Interviewer: How does a binder grip a surface where acidic side chains sit beside greasy ones? Covering the greasy parts pays, but stripping water from a carboxylate costs energy unless something replaces it.

Designer: That is the problem at this site on KefF, the glutathione-regulated potassium-efflux ancillary protein from Elizabethkingia. Every structure and outcome here is computed, and no affinity is measured.

Interviewer: The target sequence is: MNKTLVIFAHPYFEYSKANIRLIEAYQNIENVTFRDLYEEYPDFNIAAFKERKRLMVYDTIIFHFPMIWFGMPPLLKLWIDEVFDMKWLSGLDTSPVKGKKAYIVLTAGGSQNAYTHNGIYGNPAEDYIKTLTQSLKINHVSVEDIIIIYNSDQLSDYELDHQCKNIRKLALST

The binder, a nanobody numbered sequentially rather than by an antibody scheme, starts as: DVQLVESGGGLVQPGGSLRLSCAASESISNFRYMAWYRQGPGEQRELVAVIHKRGGTYYADSVKGRFTISRDNAKNMVYLLMSNLRPEDTAVYYCNRFVYTPWGQGTQVTVSS

Predicted complex (target, then binder):
């Protein structure tokens, strides 16, 4: 059975009704394990060895996080920095991530039009998370899809329900 | 993992009130979210309310304005105050760590005229 790990990283609970609704999509899926990094590591003290051991049992990773100042949340960046070992690239240690699949669910407060070359943010949203996608690719993790949810804090209940269903379809297909 | 025990259900007339309680086997102060769910006869389990450890709340549209979720981290308790109850609120109610905690046995709420 394919096993999927959701790594959720959102520092600002009280400002994100959208993410509360969206992460419900992962509820009650037998092969899906949900982990909230800010709940697990509120002091930013990542237990890298335990994280590497945990990664060994999963075939797929879903990264679910908001765009914050044109990047990933700081704890997600730290998780990558501490958990991904440079020795994997040199062949000194066995990589627990080689051959895994990854999906990214990114929420953004700004509009899709703002995330264009002619928009006020100047680049497509996926350009701002290349530090994550490139880190995955160089470690032989295949990024299968990136789902970007724009205007995340302005979505109606209907639009949130629609996005939640899309995320659930993704999680069920893994 | 944490064990959660729901209580406070019962039979109530339409328009009545009940307060559900959820006792946790360990500290809930680190859990960012706690939630109440319900499952009516022949229905899928649905989210009712969520509360963040700092007090922010979310409610399903069907219960907004009638239900109030609260938590007491010192007592390791989560509560659901239900008012103006309707027959469609009849369900088994479950307390859960949002998204990722094993289900308890729940507590039955029956709203019947």
């Amino acid at each position: 059975m394919n096993k999927t790990l959701v790594i959720f990283a959102h520092p600002y609970f009280e400002y994100s009704k959208a993410n509360i609704r969206l992460i419900e999509a992962y509820q009650n899926i037998e092969n899906v394990t949900f982990r909230d990094l800010y709940e697990e590591y509120p002091d930013f003290n990542i237990a890298a060895f335990k994280e590497r051991k945990r990664l060994m049992v999963y075939d797929t990773i879903i990264f679910h996080f908001p765009m914050i100042w044109f990047g990933m949340p700081p704890l997600l960046k730290l998780w990558i920095d501490e958990v991904f070992d440079m020795k994997w690239l040199s062949g000194l240690d066995t990589s627990p991530v080689k051959g895994k699949k990854a999906y990214i669910v990114l929420t953004a407060g700004g509009s899709q039009n703002a995330y264009t070359h002619n928009g006020i943010y100047g680049n497509p949203a996926e350009d701002y998370i290349k530090t994550l996608t490139q880190s995955l690719k160089i470690n032989h993790v295949s990024v299968e899809d990136i789902i970007i949810i724009y205007n995340s804090d302005q979505l109606s209940d209907y639009e949130l329900d629609h996005q939640c269903k899309n995320i659930r379809k993704l999680a069920l297909s893994t | 993992d944490v064990q959660l025990v729901e209580s406070g259900g019962g039979l109530v007339q339409p328009g009545g009130s009940l307060r559900l309680s959820c006792a946790a086997s360990e500290s809930i102060s680190n859990f960012r979210y706690m939630a109440w769910y319900r499952q009516g006869p022949g229905e899928q389990r649905e989210l009712v309310a969520v509360i963040h450890k700092r007090g922010g709340t979310y409610y399903a549209d069907s219960v907004k304005g009638r239900f109030t979720i609260s938590r007491d981290n010192a007592k390791n308790m989560v509560y659901l105050l239900m008012s103006n109850l309707r027959p469609e609120d009849t369900a088994v109610y479950y307390c859960n760590r949002f998204v990722y905690t094993p289900w308890g046995q729940g507590t039955q709420v029956t709203v019947s005229s």

Designer: Each round makes swaps in the parent sequence, the best binder so far, and they carry forward only if the prediction improves.

Interviewer: First come R32I, G56S and V99F. Arg32, in CDR1, salt-bridges the target's Asp36 and hydrogen-bonds to its His10 backbone. Gly56, in CDR2, has no steady partner, and Val99, in CDR3, rests against the target's Ile23, Tyr26, Gln27 and Phe34. Is binding lost?

Designer: Yes, predicted binding declines, with no reliable pose. Isoleucine cannot pair with an acid, and phenylalanine may crowd valine's space, but neither swap is isolated.

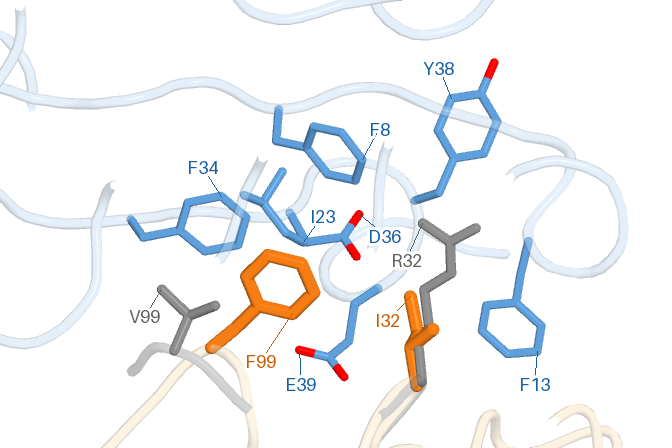
R32I and V99F laid onto the parent's pose near the target's Ile23, Phe34 and Asp36, with old side chains gray, new ones orange and target residues blue. Throughout, dashed lines are the polar contacts of just the one model drawn; the text follows the consensus of the predictions, so the two can differ.

Interviewer: Next, R97G and F98W in CDR3. Arg97 pairs with the target's Glu39 and Glu40, while Phe98 lies on its Ile20, Ile23 and Glu24. Gain, loss or neutral?

Designer: A predicted loss. The placement is uncertain, so I can only suspect the missing charge or the bulkier ring.

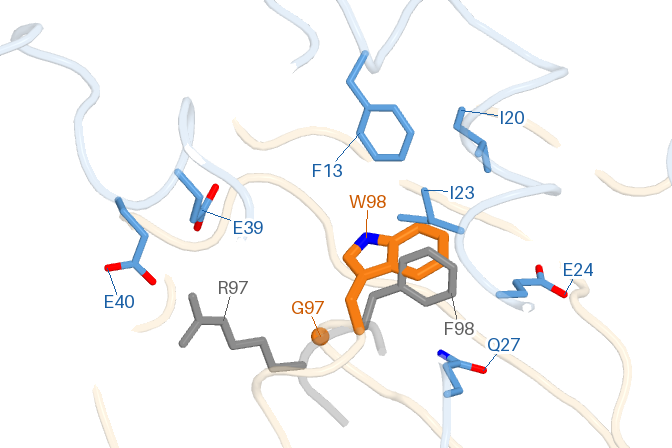
R97G and F98W near the target's Ile20, Ile23, Glu39 and Glu40.

Interviewer: R54I and R97Y remove salt bridges to the target's Glu14 and Glu39/Glu40 respectively, and G56F enlarges an unengaged glycine. Does that undermine the parent?

Designer: Yes, in the prediction it does. No dependable pose emerges, though shedding positive charge beside acids is a plausible cause.

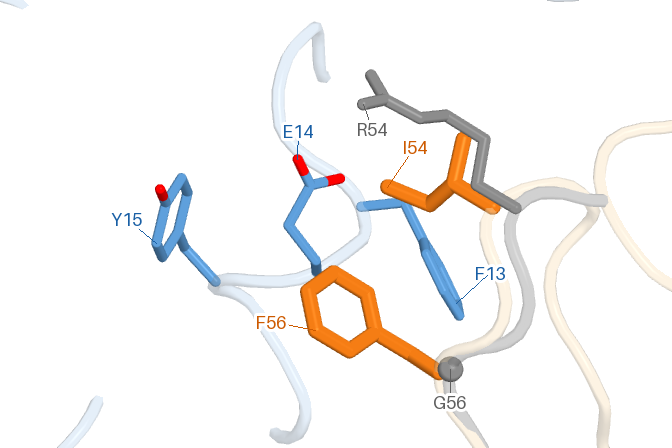
R54I and G56F laid onto the parent's pose near the target's Phe13, Glu14 and Tyr15.

Interviewer: Now K53R and Y100R. Lys53, in CDR2, has no lasting contact, and Tyr100, in CDR3, leans on the target's Phe34. Your best estimate?

Designer: Binding strengthens, by this estimate, and both swaps enter the parent sequence. Arg53 hydrogen-bonds to the backbone of the target's Tyr38 and Glu39 and touches Pro42. Arg100 keeps the Phe34 contact and adds a salt bridge to Glu39, although the binder's Arg54 lets go of Glu14. Arginine's reach and hydrogen-bond donors probably suit this acidic edge, but the credit cannot be divided.

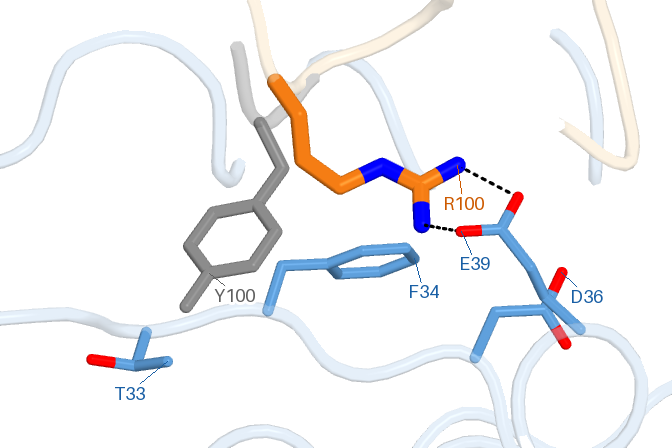
Y100R beside the target's Phe34, Asp36 and Glu39.

Interviewer: Take F98R alone. Phe98 currently covers the target's Phe13, Ile20 and Ile23. Is binding lost?

Designer: Yes, modelled binding drops. Arg98 salt-bridges the target's Glu24 and stays against the isoleucines, but leaves Phe13, and the binder's Arg32, Arg53 and Thr101 each lose a backbone hydrogen bond. In this pose, a charge beside greasy residues may not repay the disturbance.

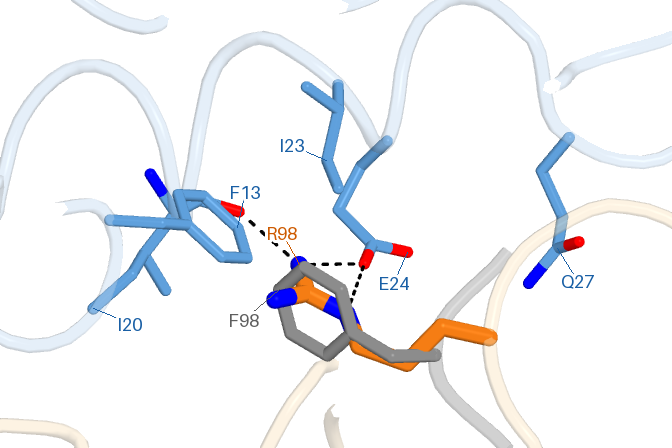
F98R among the target's Phe13, Ile20, Ile23 and Glu24.

Interviewer: How would you label R32M, Y33L and V99L? Arg32 holds the target's Asp36 and the backbone of His10 and Pro11. Tyr33 packs against its Phe13 and bonds to that backbone, and Val99 meets its Ile23, Tyr26 and Phe34.

Designer: A large predicted loss, without a trustworthy pose. Methionine and leucine cannot supply the lost side-chain hydrogen bonds, which may explain it.

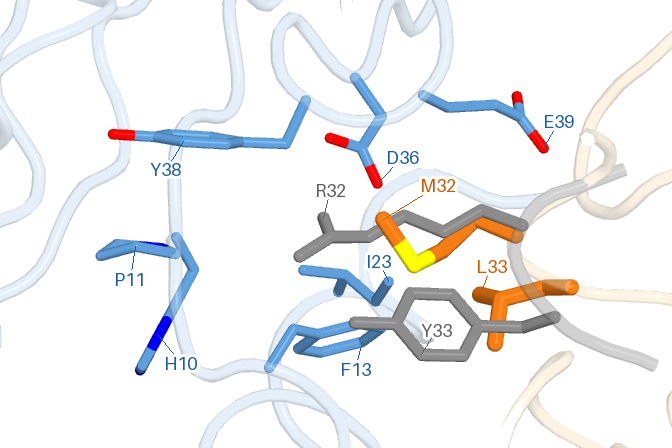
R32M and Y33L near the target's His10, Pro11, Phe13 and Asp36.

Interviewer: In CDR2, Tyr58 rests on the target's Ile20. Does Y58I undermine the parent?

Designer: No, it keeps pace in the prediction, and the parent stays. Ile58 touches the target's Glu14 instead, while the binder's His52 loses that contact. The ring appears dispensable here.

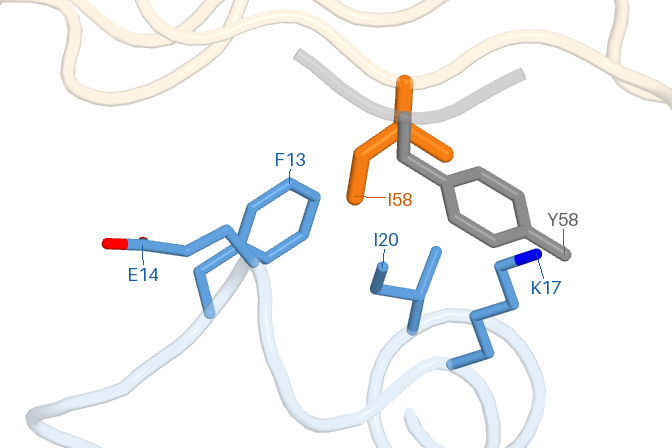
Y58I near the target's Glu14, Lys17 and Ile20.

Interviewer: Phe31, in CDR1, only grazes the target's Glu39. What is your estimate for F31P?

Designer: Weaker binding, by this estimate, with no settled pose. So faint a contact doesn't explain that. Phe31 may help shape the loop carrying Arg32.

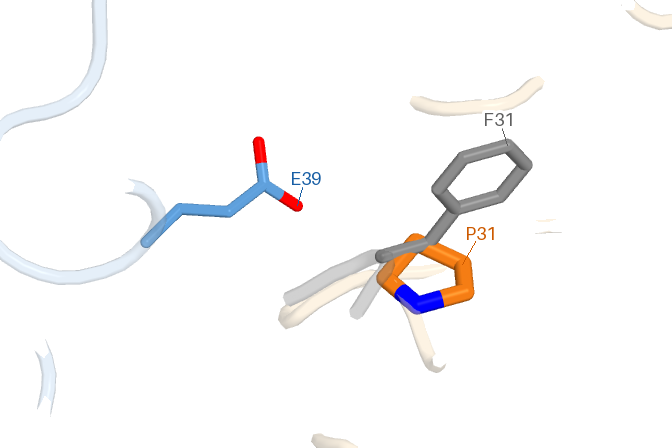
F31P near the target's Glu39.

Interviewer: Consider R53Y, R54Y and F98L. Arg53 bonds to the target's Tyr38 and Glu39 backbone, Arg54 has no steady partner, and Phe98 covers the target's Phe13, Ile20 and Ile23. Is binding lost?

Designer: No, predicted binding is preserved. Tyr53 just brushes the target's Pro42, Tyr54 stays unengaged, and Leu98 retains Phe13 and Ile23. Neither arginine looks essential in this combination.

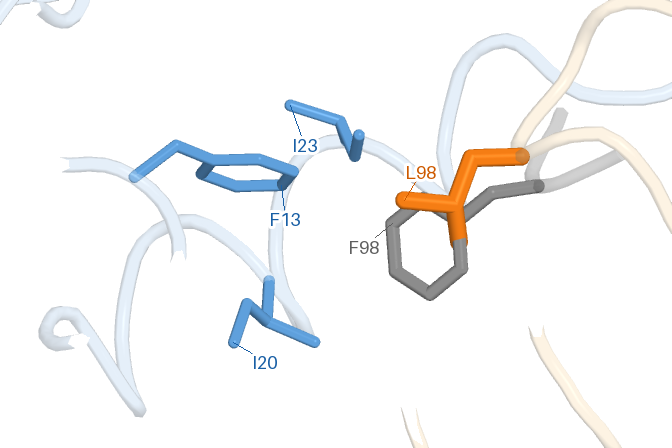
F98L beside the target's Phe13, Ile20 and Ile23.

Interviewer: R32S shortens the arginine that reaches the target's Asp36, His10 and Pro11, and G56I adds bulk where there is no steady contact. Which label?

Designer: Loss, as computed. Ser32 still hydrogen-bonds to the target's Asp36 and, through its backbone, to Glu39, but the salt bridge and the His10 and Pro11 bonds vanish. Ile56 skims Glu14. Serine probably lacks the necessary reach and charge, though Ile56 may contribute.

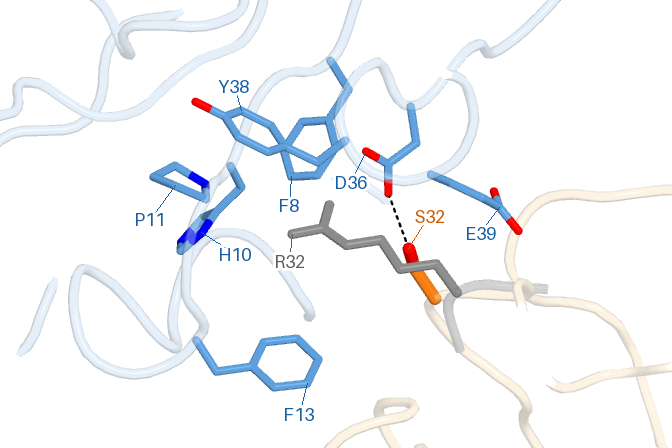
R32S near the target's His10, Pro11, Asp36 and Glu39.

Interviewer: What about F31I with R100F? Phe31 grazes the target's Glu39, while Arg100 salt-bridges it and lies against Phe34. Do they undermine the parent?

Designer: Yes, by prediction, and the pose is unreliable. A salt bridge is removed, but since changing Phe31 alone has already hurt, I can't pin this on position 100.

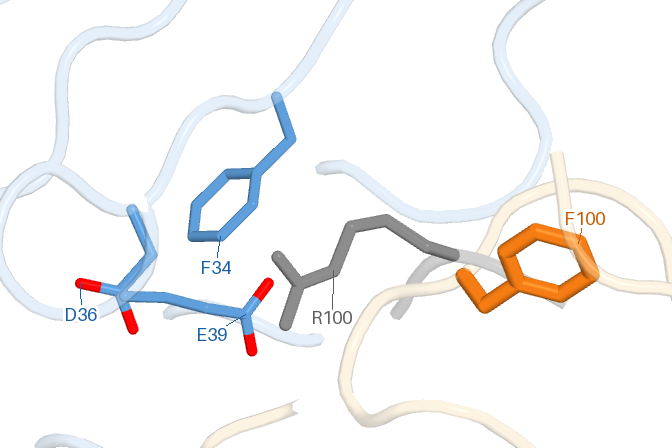
R100F near the target's Phe34, Asp36 and Glu39.

Interviewer: F31Q puts a polar side chain at that same glancing contact with the target's Glu39. Stronger, weaker or unchanged?

Designer: Weaker, by this estimate, again with no convincing placement. Glutamine lacks proline's backbone restrictions, so the missing phenylalanine itself seems to matter, perhaps as support for the loop.

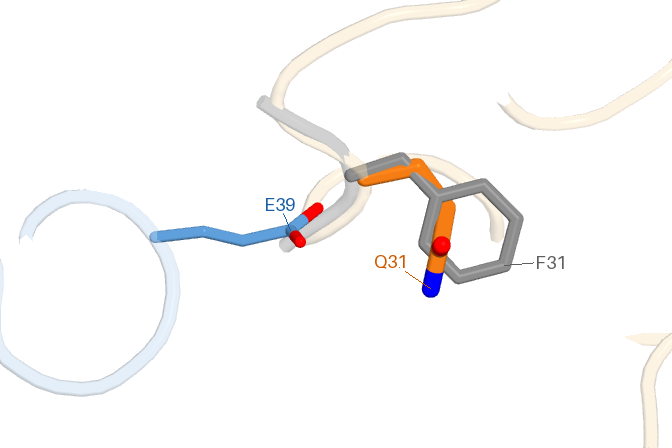
F31Q near the target's Glu39.

Interviewer: Now R97N, F98I and V99T. Arg97 pairs with the target's Glu39, Phe98 covers its Phe13, Ile20 and Ile23, and Val99 meets its Ile23, Tyr26 and Phe34. Is binding lost?

Designer: No, it is expected to hold. Asn97 scarcely reaches the target's Glu39. Ile98 contacts Ile23 and Glu24 and makes a backbone hydrogen bond to Gln27, while Thr99, shaped like valine, keeps Ile23 and Phe34. Arg97 is therefore replaceable here, possibly because the binder now has Arg100 nearby.

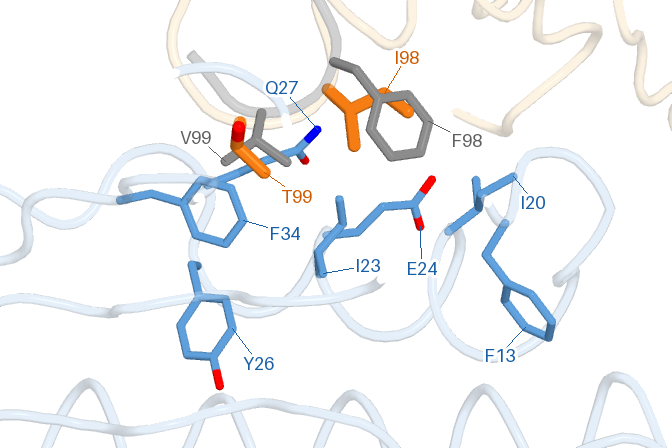
F98I and V99T against the target's Ile23, Glu24, Gln27 and Phe34.

Interviewer: And F98L by itself, removing the ring from the target's Phe13, Ile20 and Ile23? Gain, loss or neutral?

Designer: Neutral, as modelled. Leu98 keeps no steady contact this time, which suggests that the ring's packing contributes little.

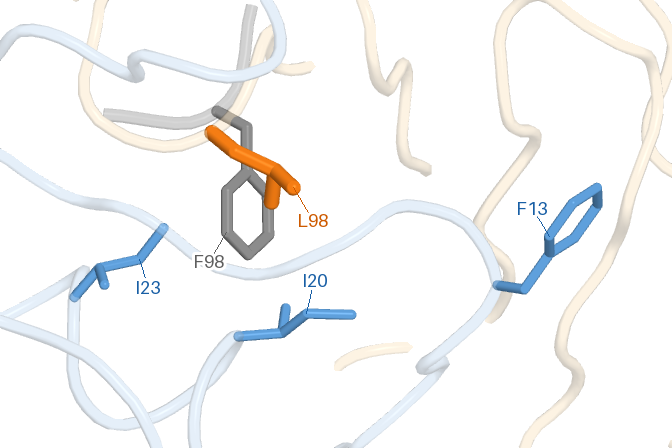
F98L near the target's Phe13, Ile20 and Ile23.

Interviewer: F31Y and F98Y add hydroxyls to the rings by the target's Glu39 and Ile23 respectively, and R32T replaces the partner of its Asp36. Do they undermine the parent?

Designer: Yes, severely in the prediction, leaving no credible pose. Every variant lacking Arg32 has fared worse, so I suspect that swap, but Phe31 is sensitive too.

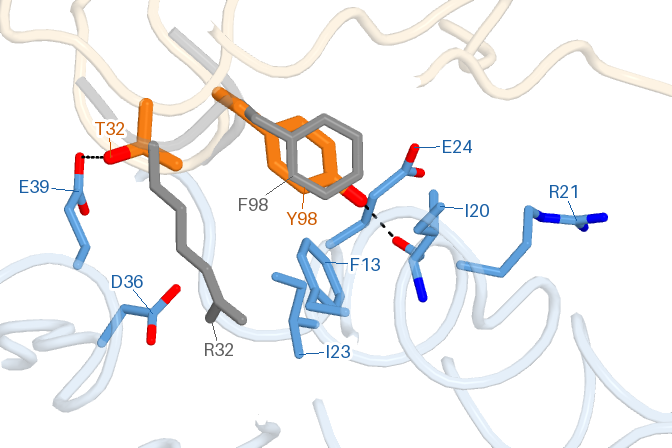
R32T and F98Y near the target's Phe13, Ile23, Asp36 and Glu39.

Interviewer: His52, in CDR2, touches the target's Glu14. What do you estimate for H52F?

Designer: Binding strengthens greatly, by this estimate, and Phe52 joins the parent sequence. It keeps the target's Glu14 and adds Phe13 and Ile20, while the binder's Tyr33 gains a hydrogen bond to Asp36. A larger, nonpolar ring probably covers that greasy patch better than histidine does. This swap comes alone, so it earns the credit.

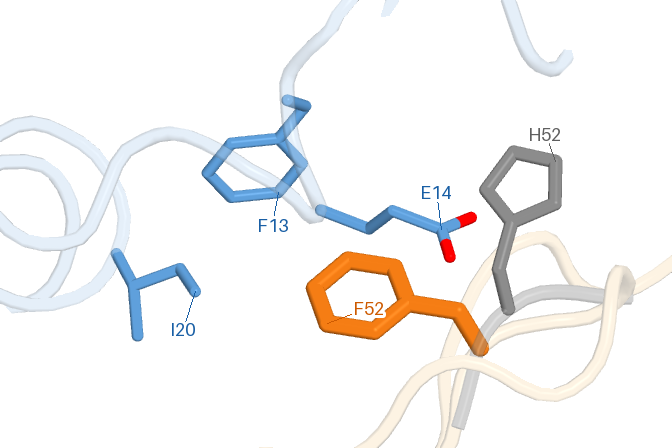
H52F against the target's Phe13, Glu14 and Ile20.

Interviewer: Next, G56T and R100S. Gly56 now makes a backbone hydrogen bond to the target's Glu14, and Arg100 engages its Phe34 and Glu39. Is binding lost?

Designer: No, computed binding is preserved, and the parent stays. Thr56 packs against the target's Glu14, while Ser100 has no lasting contact. With Phe52 present, Arg100 seems dispensable.

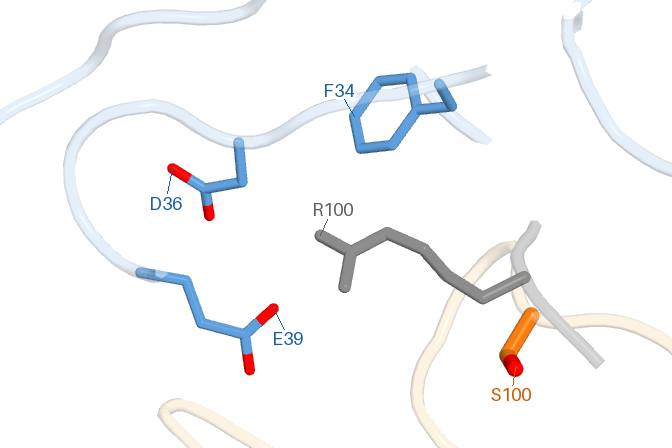
R100S near the target's Phe34, Asp36 and Glu39.

Interviewer: How would you label S29T, F98R and R100G? Ser29, in CDR1, has no steady contact. Phe98 lies on the target's Phe13, Ile23 and Glu24, and Arg100 holds its Phe34 and Glu39.

Designer: A predicted gain, and all three carry forward. Thr29 stays unengaged and Gly100 brushes the target's Gln27. Arg98 now salt-bridges Glu39 and Glu40, whereas in the earlier, weaker F98R variant it sat by the isoleucines and Glu24. Removing Arg100 may free both the loop and the acids for it, but Phe52 is also new since then, and no swap is isolated.

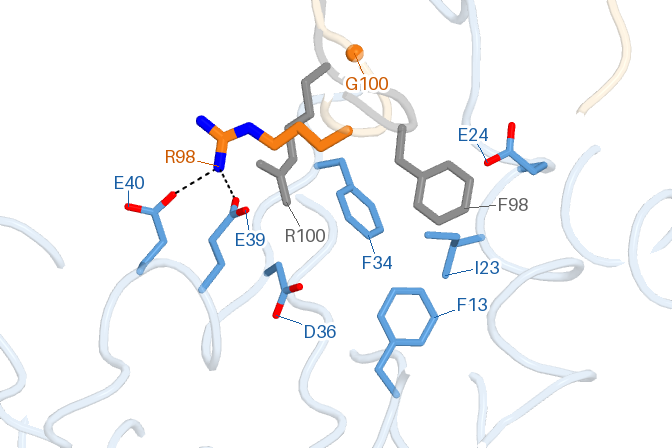
F98R and R100G near the target's Phe34, Glu39 and Glu40.

Interviewer: Which design comes out best overall?

Designer: That one, carrying S29T, H52F, K53R, F98R and R100G. It is predicted to bind far better than the start, with a confidently modelled interface.

Its sequence is: DVQLVESGGGLVQPGGSLRLSCAASESITNFRYMAWYRQGPGEQRELVAVIFRRGGTYYADSVKGRFTISRDNAKNMVYLLMSNLRPEDTAVYYCNRRVGTPWGQGTQVTVSS

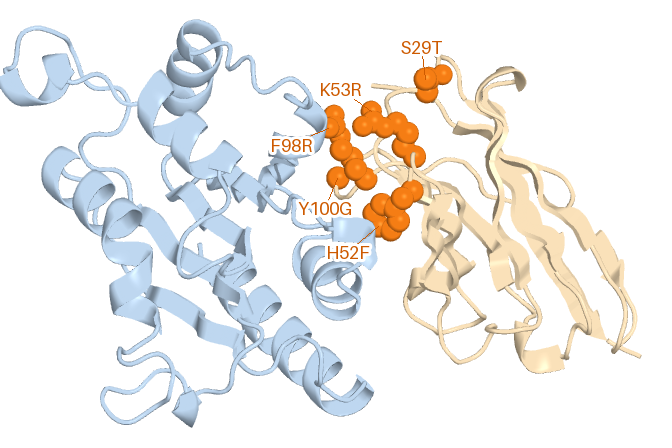
The final complex, with the target pale blue, the binder pale orange and side chains that differ from the start as orange spheres.

Interviewer: So what does this target want from a binder?

Designer: The predictions favor nonpolar cover on its greasy patches and arginines at its acidic edge. The clearest case is phenylalanine at binder position 52, over the target's Phe13 and Ile20, with Tyr33 alongside. A compact, branched residue at 99 suits the target's Ile23 and Phe34. Arg32 supplies the length and charge to link the target's Asp36 with the His10 backbone, and Arg97 and Arg98 meet its Glu39 and Glu40. The framework's Tyr37 and Trp103 add contacts around the target's Gln27, though neither is varied.

The predictions argue against replacing Phe31, despite its faint contact. They also disfavor losing Arg32 or enlarging Val99, although those changes only appear alongside others. Binder positions 53, 54, 58 and 100 accept some substitutions. As for arginine at 98, the predictions favor it where the loop can deliver it to the target's Glu39 and Glu40, and disfavor it where it sits against the isoleucines.